# Antibody substitutions against a heavy-metal-associated domain

The target is a heavy-metal-associated domain-containing protein from Anaerolineaceae.

Target sequence: MNKTYTIPNIHCQHCVHTVKMELEGIEGVEKINVDLNTKKASVTFNPPEVEQTILKTLTEIGYPAES

Starting antibody Fv, numbered sequentially along each chain: VH: QVQLPESGPRLVKPSETLSLTCSVSGEPISSPLRRWTWIRQHPGKGLEWIGNIFRGGNAHYSPSLKTRLTISIDTSKNQFYLRLNSATAADTAVYYCARYSTSGDFSEDSFSVFDVWGQGTTVTVSS VL: DIVMTQSPLSLPVTPGEPASISCRSSQSVEDSNGISLLDWYLQKPGQSPQLLIYLASNRASGVPDRFSGSGSGTYFTLKISRVEAEDVGVYYCMQFLDRLFTFGQGTKVEIK

The two are predicted to dock like this:
Amino acid sequence: MNKTYTIPNIHCQHCVHTVKMELEGIEGVEKINVDLNTKKASVTFNPPEVEQTILKTLTEIGYPAES
Amino acid sequence: QVQLPESGPRLVKPSETLSLTCSVSGEPISSPLRRWTWIRQHPGKGLEWIGNIFRGGNAHYSPSLKTRLTISIDTSKNQFYLRLNSATAADTAVYYCARYSTSGDFSEDSFSVFDVWGQGTTVTVSS
Amino acid sequence: DIVMTQSPLSLPVTPGEPASISCRSSQSVEDSNGISLLDWYLQKPGQSPQLLIYLASNRASGVPDRFSGSGSGTYFTLKISRVEAEDVGVYYCMQFLDRLFTFGQGTKVEIK
Repeated sequence: MNKTYTIPNIHCQHCVHTVKMELEGIEGVEKINVDLNTKKASVTFNPPEVEQTILKTLTEIGYPAES
Repeated sequence: QVQLPESGPRLVKPSETLSLTCSVSGEPISSPLRRWTWIRQHPGKGLEWIGNIFRGGNAHYSPSLKTRLTISIDTSKNQFYLRLNSATAADTAVYYCARYSTSGDFSEDSFSVFDVWGQGTTVTVSS
Repeated sequence: DIVMTQSPLSLPVTPGEPASISCRSSQSVEDSNGISLLDWYLQKPGQSPQLLIYLASNRASGVPDRFSGSGSGTYFTLKISRVEAEDVGVYYCMQFLDRLFTFGQGTKVEIK
């Protein structure tokens, strides 16, 4: 499954790295691309239930995704 | 300050399991933005990344070692572990634990680095 | 798997002379933002490795300006404009694309 999240709190390369580092640690996350200019994270994950962990983690680290 | 002492048997017999412990002091192993990492260095040769583990227990392994390799974490003991099955003489090396983490004071200097290393422990695989 | 190949593997130098080390990857190490995920580490004799250059060309804090990194994609160079005795040790390039890490074989720099 591949989804793209808009993360408004991404303002710099540090933010990009923070998001990437945390999401890479989630079991089931296969690929992550974080774009500074668009503030979007494209995440490939399996099974689909991993999405709830992704969204919870983003909120916990201060980078909540827009609905 | 954060320290990462390695511990475990220094001599392992061929075909047995090589087991090491890294004890993390100075911060919780559950700290975010960390990859708790094993790296080794063979005699007279270079560094080889073995694998890492995240605070949630997800591990990433070197493809060349993956079939023999387990890395695990115990947040209650503030430790992470290396287990390498079916040891051979080729596994003789100095083994380091290391912290891979974000460094820098602001966005322009933000980078990731192996910023804390253990002292290294020599493991010999021999009869 | 990405393979990192350093050249030369051994580099005897005379103090005051320049030195150059190359690092080649079997495939591109650029991320989606066009950033080459390539670092250089130095392991001085008897010490743990320390970061020298990050993201191909940026000197880490405290690294003298005689060190410079360049390159992108698959080919990278570390240069020392004037080698000093304290620069001896083993230099490693390391890629970290796609959550895996690969060191080059190392280049041993020593005074001849």

Every structure and effect described here is computed, not measured.

## 1. Heavy-chain 58 and 107

Is heavy-chain p.Asn58His + p.Ser107Glu predicted to bind more poorly than the starting design?

Yes, so the starting design remains the incumbent, the best so far. In CDR-H2, Asn58 rests on target Gly25, and histidine extends that contact to Ile26 and Glu27. In CDR-H3, glutamate loses Ser107's faint contact with target Cys12. Neither substitution can be blamed individually.

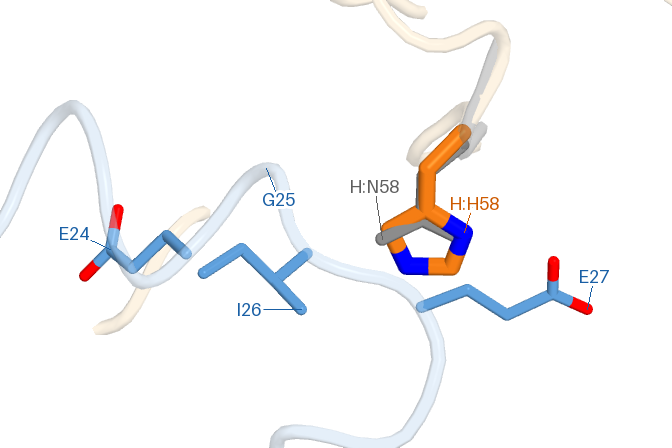
Heavy-chain p.Asn58His beside target Glu24 to Glu27, with the old side chain gray, the new one orange and the target's residues blue. These views use one predicted model apiece and draw its polar contacts as dashes; the text goes by what most predictions agree on, which may be fewer bonds.

## 2. Heavy-chain 54 and 107

Is predicted binding enhanced by heavy-chain p.Phe54Leu + p.Ser107Val?

No, it is greatly diminished, and the variant cannot be placed reliably on the target. Phe54 in CDR-H2 lies against target Glu24 and Gly25, whereas Ser107 only grazes Cys12. Glycine leaves backbone exposed, which may suit a flat ring better than branched leucine, though valine could also contribute.

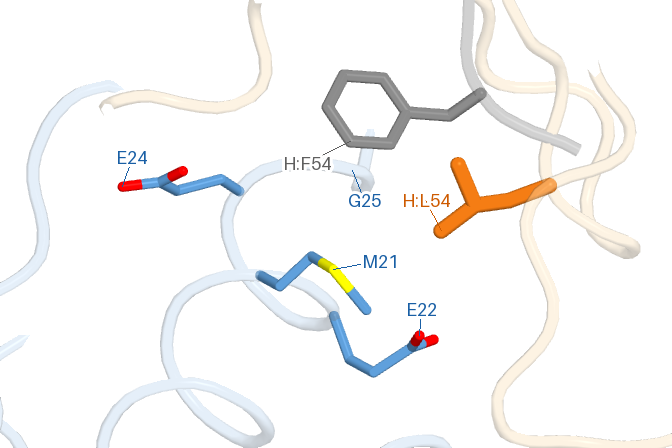
Heavy-chain p.Phe54Leu near target Met21, Glu22, Glu24 and Gly25.

## 3. Heavy-chain 32

Does heavy-chain p.Pro32Thr increase predicted binding, decrease it or leave it unchanged?

It decreases it. Pro32 in CDR-H1 only brushes target Glu22, and the threonine variant has no dependable modelled position. Proline's rigidity may help hold neighboring heavy-chain Leu33 against target Thr18 and Glu22.

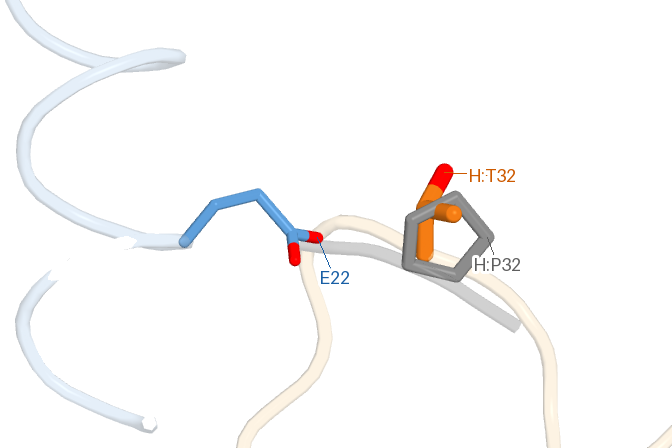
Heavy-chain p.Pro32Thr near target Glu22, with the variant laid onto the earlier design's pose.

## 4. Heavy-chain 110 and light-chain 33

Is heavy-chain p.Ser110Gln + light-chain p.Asn33His expected to bind more tightly or more loosely than the incumbent?

More loosely. Glutamine in CDR-H3 keeps Ser110's hydrogen bond to target His14, adding packing and a backbone bond. In CDR-L1, histidine touches target Gln13 but forfeits the asparagine's hydrogen bond to the backbone of target Val34. That loss may outweigh the gains.

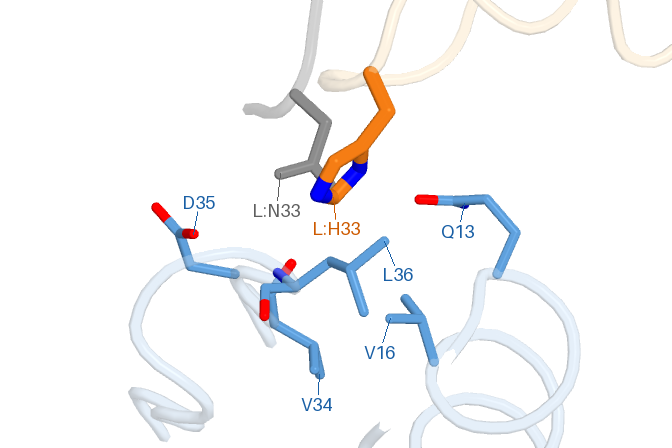
Light-chain p.Asn33His among target Gln13, Val16, Val34, Asp35 and Leu36.

## 5. Heavy-chain 35 and light-chain 32

How is predicted binding affected by heavy-chain p.Arg35Lys + light-chain p.Ser32Leu?

Positively, and this variant becomes the incumbent. Lysine in CDR-H1 preserves arginine's salt bridge to target Glu24 and its packing against Met21. In CDR-L1, serine's hydrogen bond to target Asn33 gives way to leucine resting on target Asn33 and Asp35. Covering this strand may help, but the gain belongs to the pair.

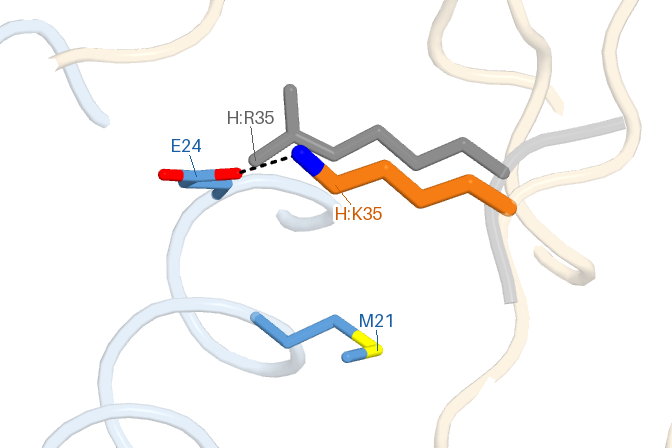
Heavy-chain p.Arg35Lys beside target Met21 and Glu24.

## 6. Light-chain 98

Is light-chain p.Asp98Asn a favorable change for predicted binding?

No, it is unfavorable. Neither side chain at this CDR-L3 position contacts the target consistently, and neighboring light-chain Arg99 gains packing against target Glu24. The contacts do not explain the decline.

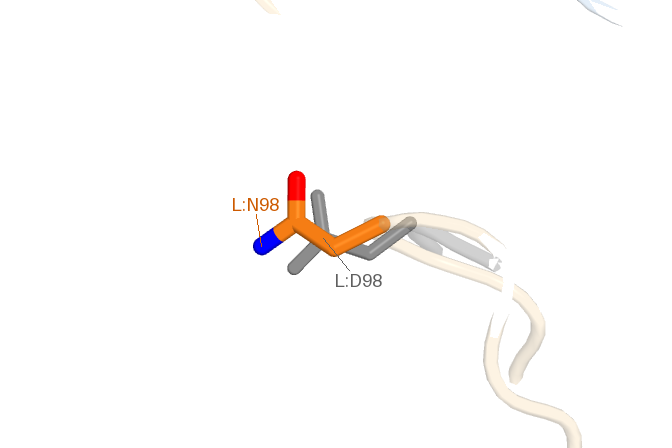
Light-chain p.Asp98Asn, with no target residue close enough to be drawn.

## 7. Heavy-chain 60 and light-chain 32

Is heavy-chain p.His60Arg + light-chain p.Leu32Phe predicted to be a poorer binder than the incumbent?

Yes, far poorer. In CDR-H2, arginine retains His60's hydrogen bond to the backbone of target Glu24 but loses its packing there, while light-chain Arg99 gains contact with that glutamate. Phenylalanine covers target Asn33 and Asp35 as leucine does. Either larger side chain may fit badly, though these modest contact changes hardly explain so large a drop.

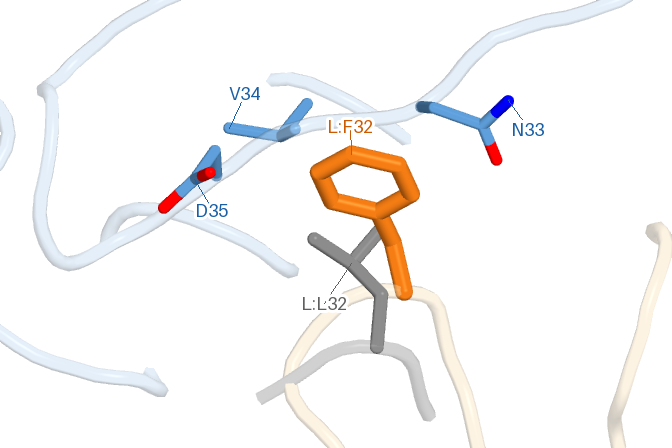
Light-chain p.Leu32Phe beside target Asn33, Val34 and Asp35.

## 8. Heavy-chain 34

Does heavy-chain p.Arg34Glu enhance predicted binding?

No, it diminishes it. Arg34 in CDR-H1 merely skims target Met21, and glutamate makes no consistent contact, but the effects spread. Heavy-chain Leu33 loses its packing on target Thr18 and its backbone bond to Glu22, and heavy-chain Arg55 loses its salt bridge to Glu22. New hydrogen bonds from heavy-chain Thr102 and Ser112 to target His17 apparently do not compensate. Arg34 may support the surrounding loops.

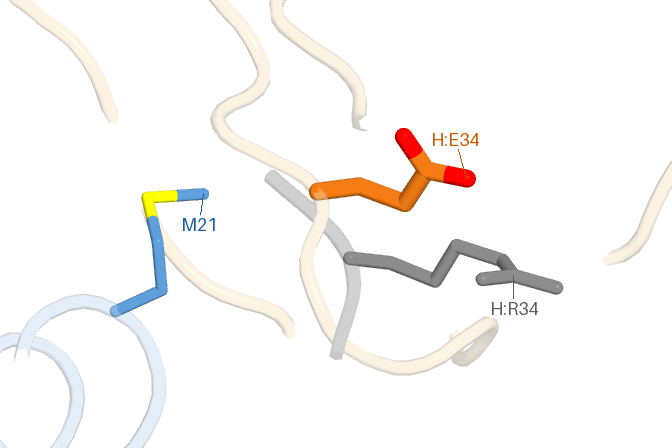
Heavy-chain p.Arg34Glu near target Met21.

## 9. Heavy-chain 54

Is predicted binding increased, decreased or unchanged by heavy-chain p.Phe54Glu?

Sharply decreased, with no reliable placement on the target. The ring covering target Glu24 and Gly25 gives way to a negative charge beside an already acidic patch. Repulsion may contribute, but the earlier variant with uncharged leucine also fares badly, suggesting that the ring itself matters.

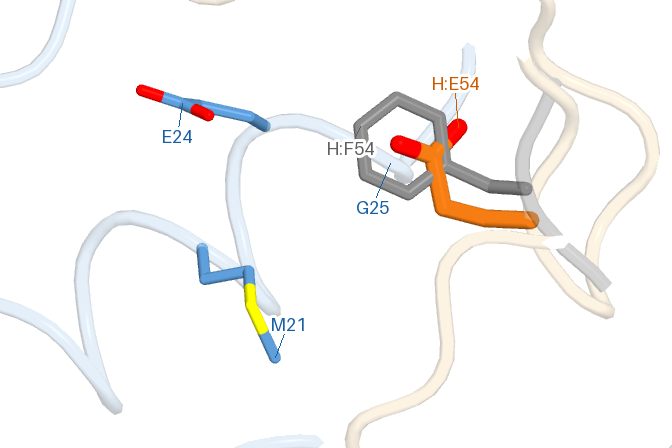
Heavy-chain p.Phe54Glu near target Met21, Glu24 and Gly25.

## 10. Heavy-chain 104 and 106

Should heavy-chain p.Gly104Asn + p.Phe106Leu bind more tightly or more loosely, according to the prediction?

Neither; it is about level, and the incumbent stays. In CDR-H3, asparagine grazes target His14 just as glycine does. Leucine trades Phe106's glancing contacts with target Cys12, His14, Cys15 and Tyr63 for firmer packing on His14 alone, perhaps an even exchange.

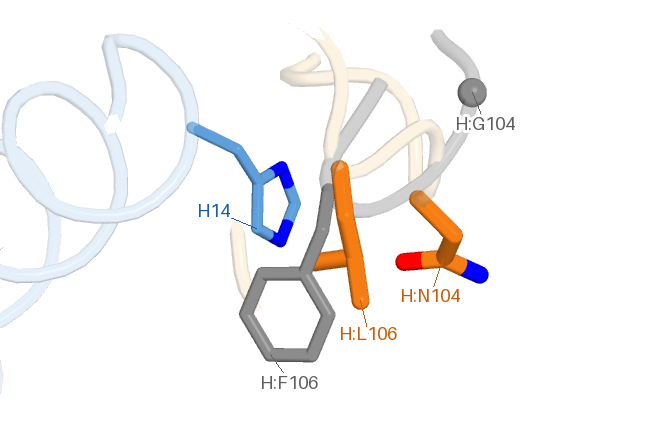
Heavy-chain p.Phe106Leu + p.Gly104Asn near target His14, with the old binder laid onto the new pose.

## 11. Heavy-chain 112

How does heavy-chain p.Ser112Leu affect predicted binding?

Hardly at all, and it is not kept. Ser112 in CDR-H3 just reaches target Met21, while leucine settles against both His17 and Met21. There seems to be room for a larger side chain, but filling it brings no evident benefit.

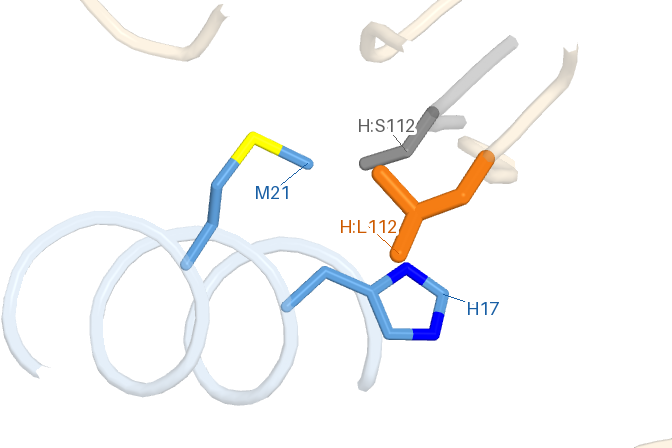
Heavy-chain p.Ser112Leu beside target His17 and Met21.

## 12. Heavy-chain 102 and 108

Is heavy-chain p.Thr102Leu + p.Glu108Ser predicted to favor binding?

Yes, and the pair is carried forward. Thr102 in CDR-H3 only brushes the target helix, whereas leucine nestles against His14, His17, Thr18 and Met21. Serine gives up Glu108's faint contact with target Cys12. Heavy-chain Phe106 now packs against target Cys12 and Cys15, while light-chain Leu32 leaves target Asp35. Nonpolar coverage of the helix is a plausible cause, although leucine is not tested alone.

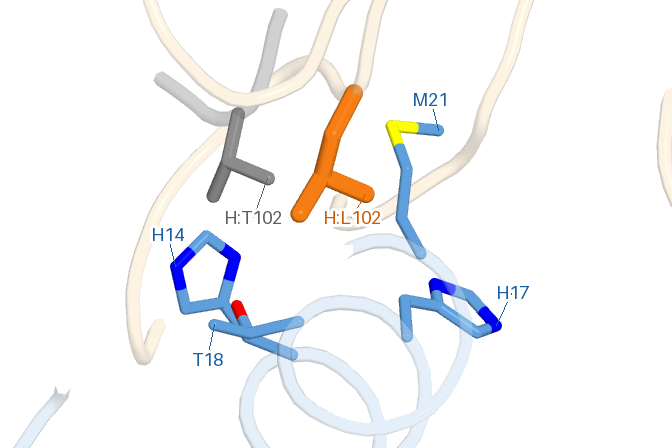
Heavy-chain p.Thr102Leu beside target His14, His17, Thr18 and Met21.

## 13. Heavy-chain 100

Is heavy-chain p.Tyr100Trp expected to bind more poorly than the incumbent?

No, it is predicted to bind better and becomes the incumbent. Tyr100 in CDR-H3 packs against target Met21, which tryptophan only grazes. Heavy-chain Lys35 also loses its packing on Met21, and light-chain Asn33 its packing on target Asp35. These losses do not explain the gain; the larger ring might instead brace the antibody's own loops.

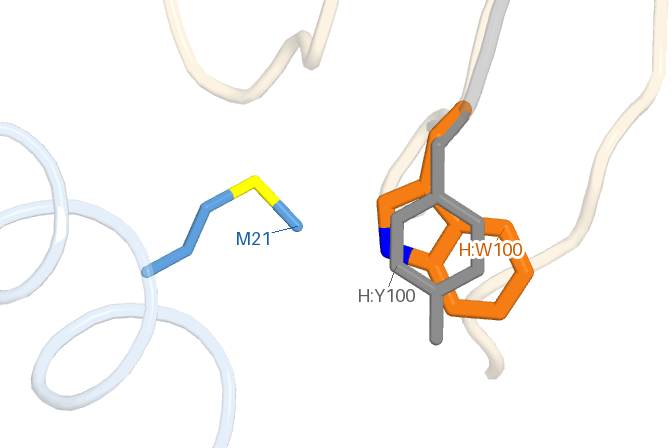
Heavy-chain p.Tyr100Trp near target Met21.

## 14. Heavy-chain 34 and 110

Is predicted binding enhanced by heavy-chain p.Arg34Leu + p.Ser110Asp?

No, it is diminished. Leucine skims target Met21 much as arginine does. Aspartate keeps Ser110's hydrogen bond and packing with target His14, adding bonds to the His14 backbone and to His17. The contacts leave the decline unexplained, though every variant that replaces either Arg34 or Ser110 fares worse.

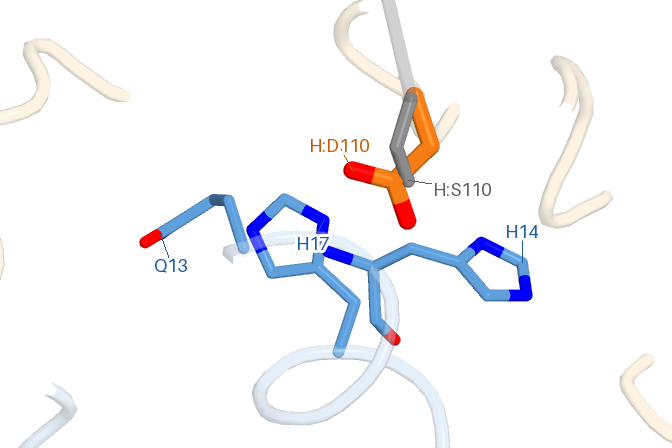
Heavy-chain p.Ser110Asp beside target Gln13, His14 and His17.

## 15. Light-chain 35

Does light-chain p.Ile35His raise predicted binding, lower it or leave it unchanged?

It leaves it essentially unchanged, so isoleucine stays. Ile35 in CDR-L1 makes only slight contact with target Gln13, while histidine packs against it and forms a hydrogen bond. That bond may simply replace one with water.

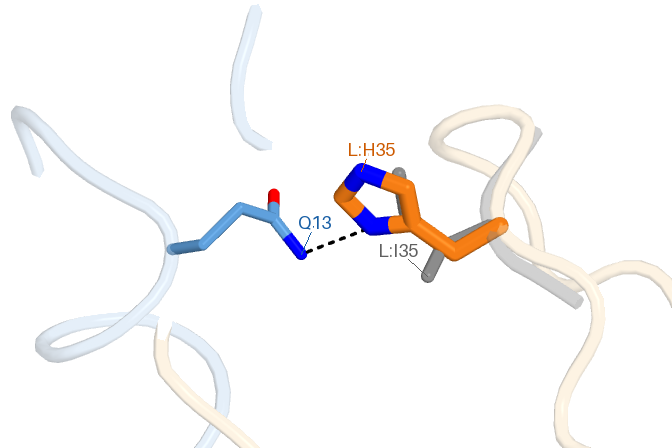
Light-chain p.Ile35His beside target Gln13.

## 16. Heavy-chain 33 and 112

Is heavy-chain p.Leu33His + p.Ser112Gly predicted to bind more tightly or more loosely than the incumbent?

More loosely. Leu33 in CDR-H1 spans target Thr18, Met21 and Glu22, whereas histidine packs and hydrogen-bonds only with Glu22. Glycine loses Ser112's light contact with Met21, and heavy-chain Leu102 slips off target His14. Reduced nonpolar coverage or a more flexible CDR-H3 could be responsible.

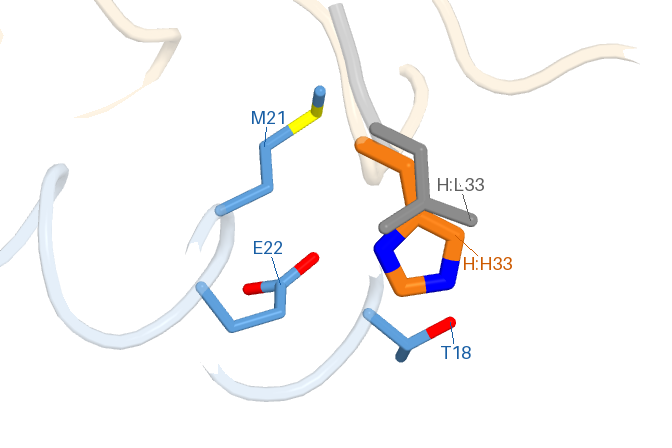
Heavy-chain p.Leu33His beside target Thr18, Met21 and Glu22.

## What does this target want from a binder?

The best design is variant 13, which combines heavy-chain p.Arg35Lys + p.Tyr100Trp + p.Thr102Leu + p.Glu108Ser with light-chain p.Ser32Leu. It is predicted to bind far better than the starting design, with a confidently modelled interface.

Final sequence: VH: QVQLPESGPRLVKPSETLSLTCSVSGEPISSPLRKWTWIRQHPGKGLEWIGNIFRGGNAHYSPSLKTRLTISIDTSKNQFYLRLNSATAADTAVYYCARWSLSGDFSSDSFSVFDVWGQGTTVTVSS VL: DIVMTQSPLSLPVTPGEPASISCRSSQSVEDLNGISLLDWYLQKPGQSPQLLIYLASNRASGVPDRFSGSGSGTYFTLKISRVEAEDVGVYYCMQFLDRLFTFGQGTKVEIK

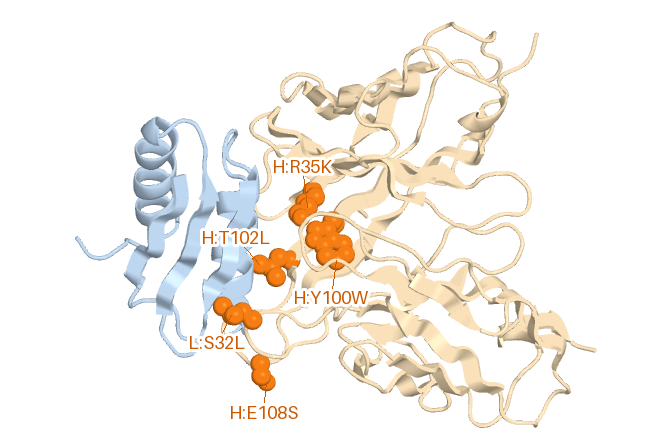
The whole final complex, with the target pale blue, the binder pale orange and side chains that differ from the start as orange spheres.

The predictions favor nonpolar coverage of the target helix, with heavy-chain Leu102 and Leu33 together spanning His14, His17, Thr18, Met21 and Glu22, and small, polar heavy-chain Ser110 bonding to His14. Tryptophan is preferred to tyrosine at heavy-chain 100, for reasons that remain unclear.

At the helix's acidic end, they favor positive partners: heavy-chain Arg55 for target Glu22 and Lys35 for Glu24. Heavy-chain Phe54 supplies a flat ring over target Glu24 and Gly25, with His60 packing alongside and Asn58 bonding to the backbone of target Glu24 and Ile26.

On the light chain, Leu32 rests on target Asn33, while polar groups meet the neighboring surface. Light-chain Asn33 bonds to the backbone of target Val34 and Leu36, Arg99 to that of Val29, and the Leu97 backbone to target Lys20.

The predictions argue against removing the heavy-chain Phe54 ring or placing an acid at heavy-chain 34 or 54. They also favor keeping heavy-chain Pro32 and Arg34 and light-chain Asp98, despite their scant contact with the target. Extra contact is not sufficient, since leucine at heavy-chain 112 and histidine at light-chain 35 both add it without improving predicted binding.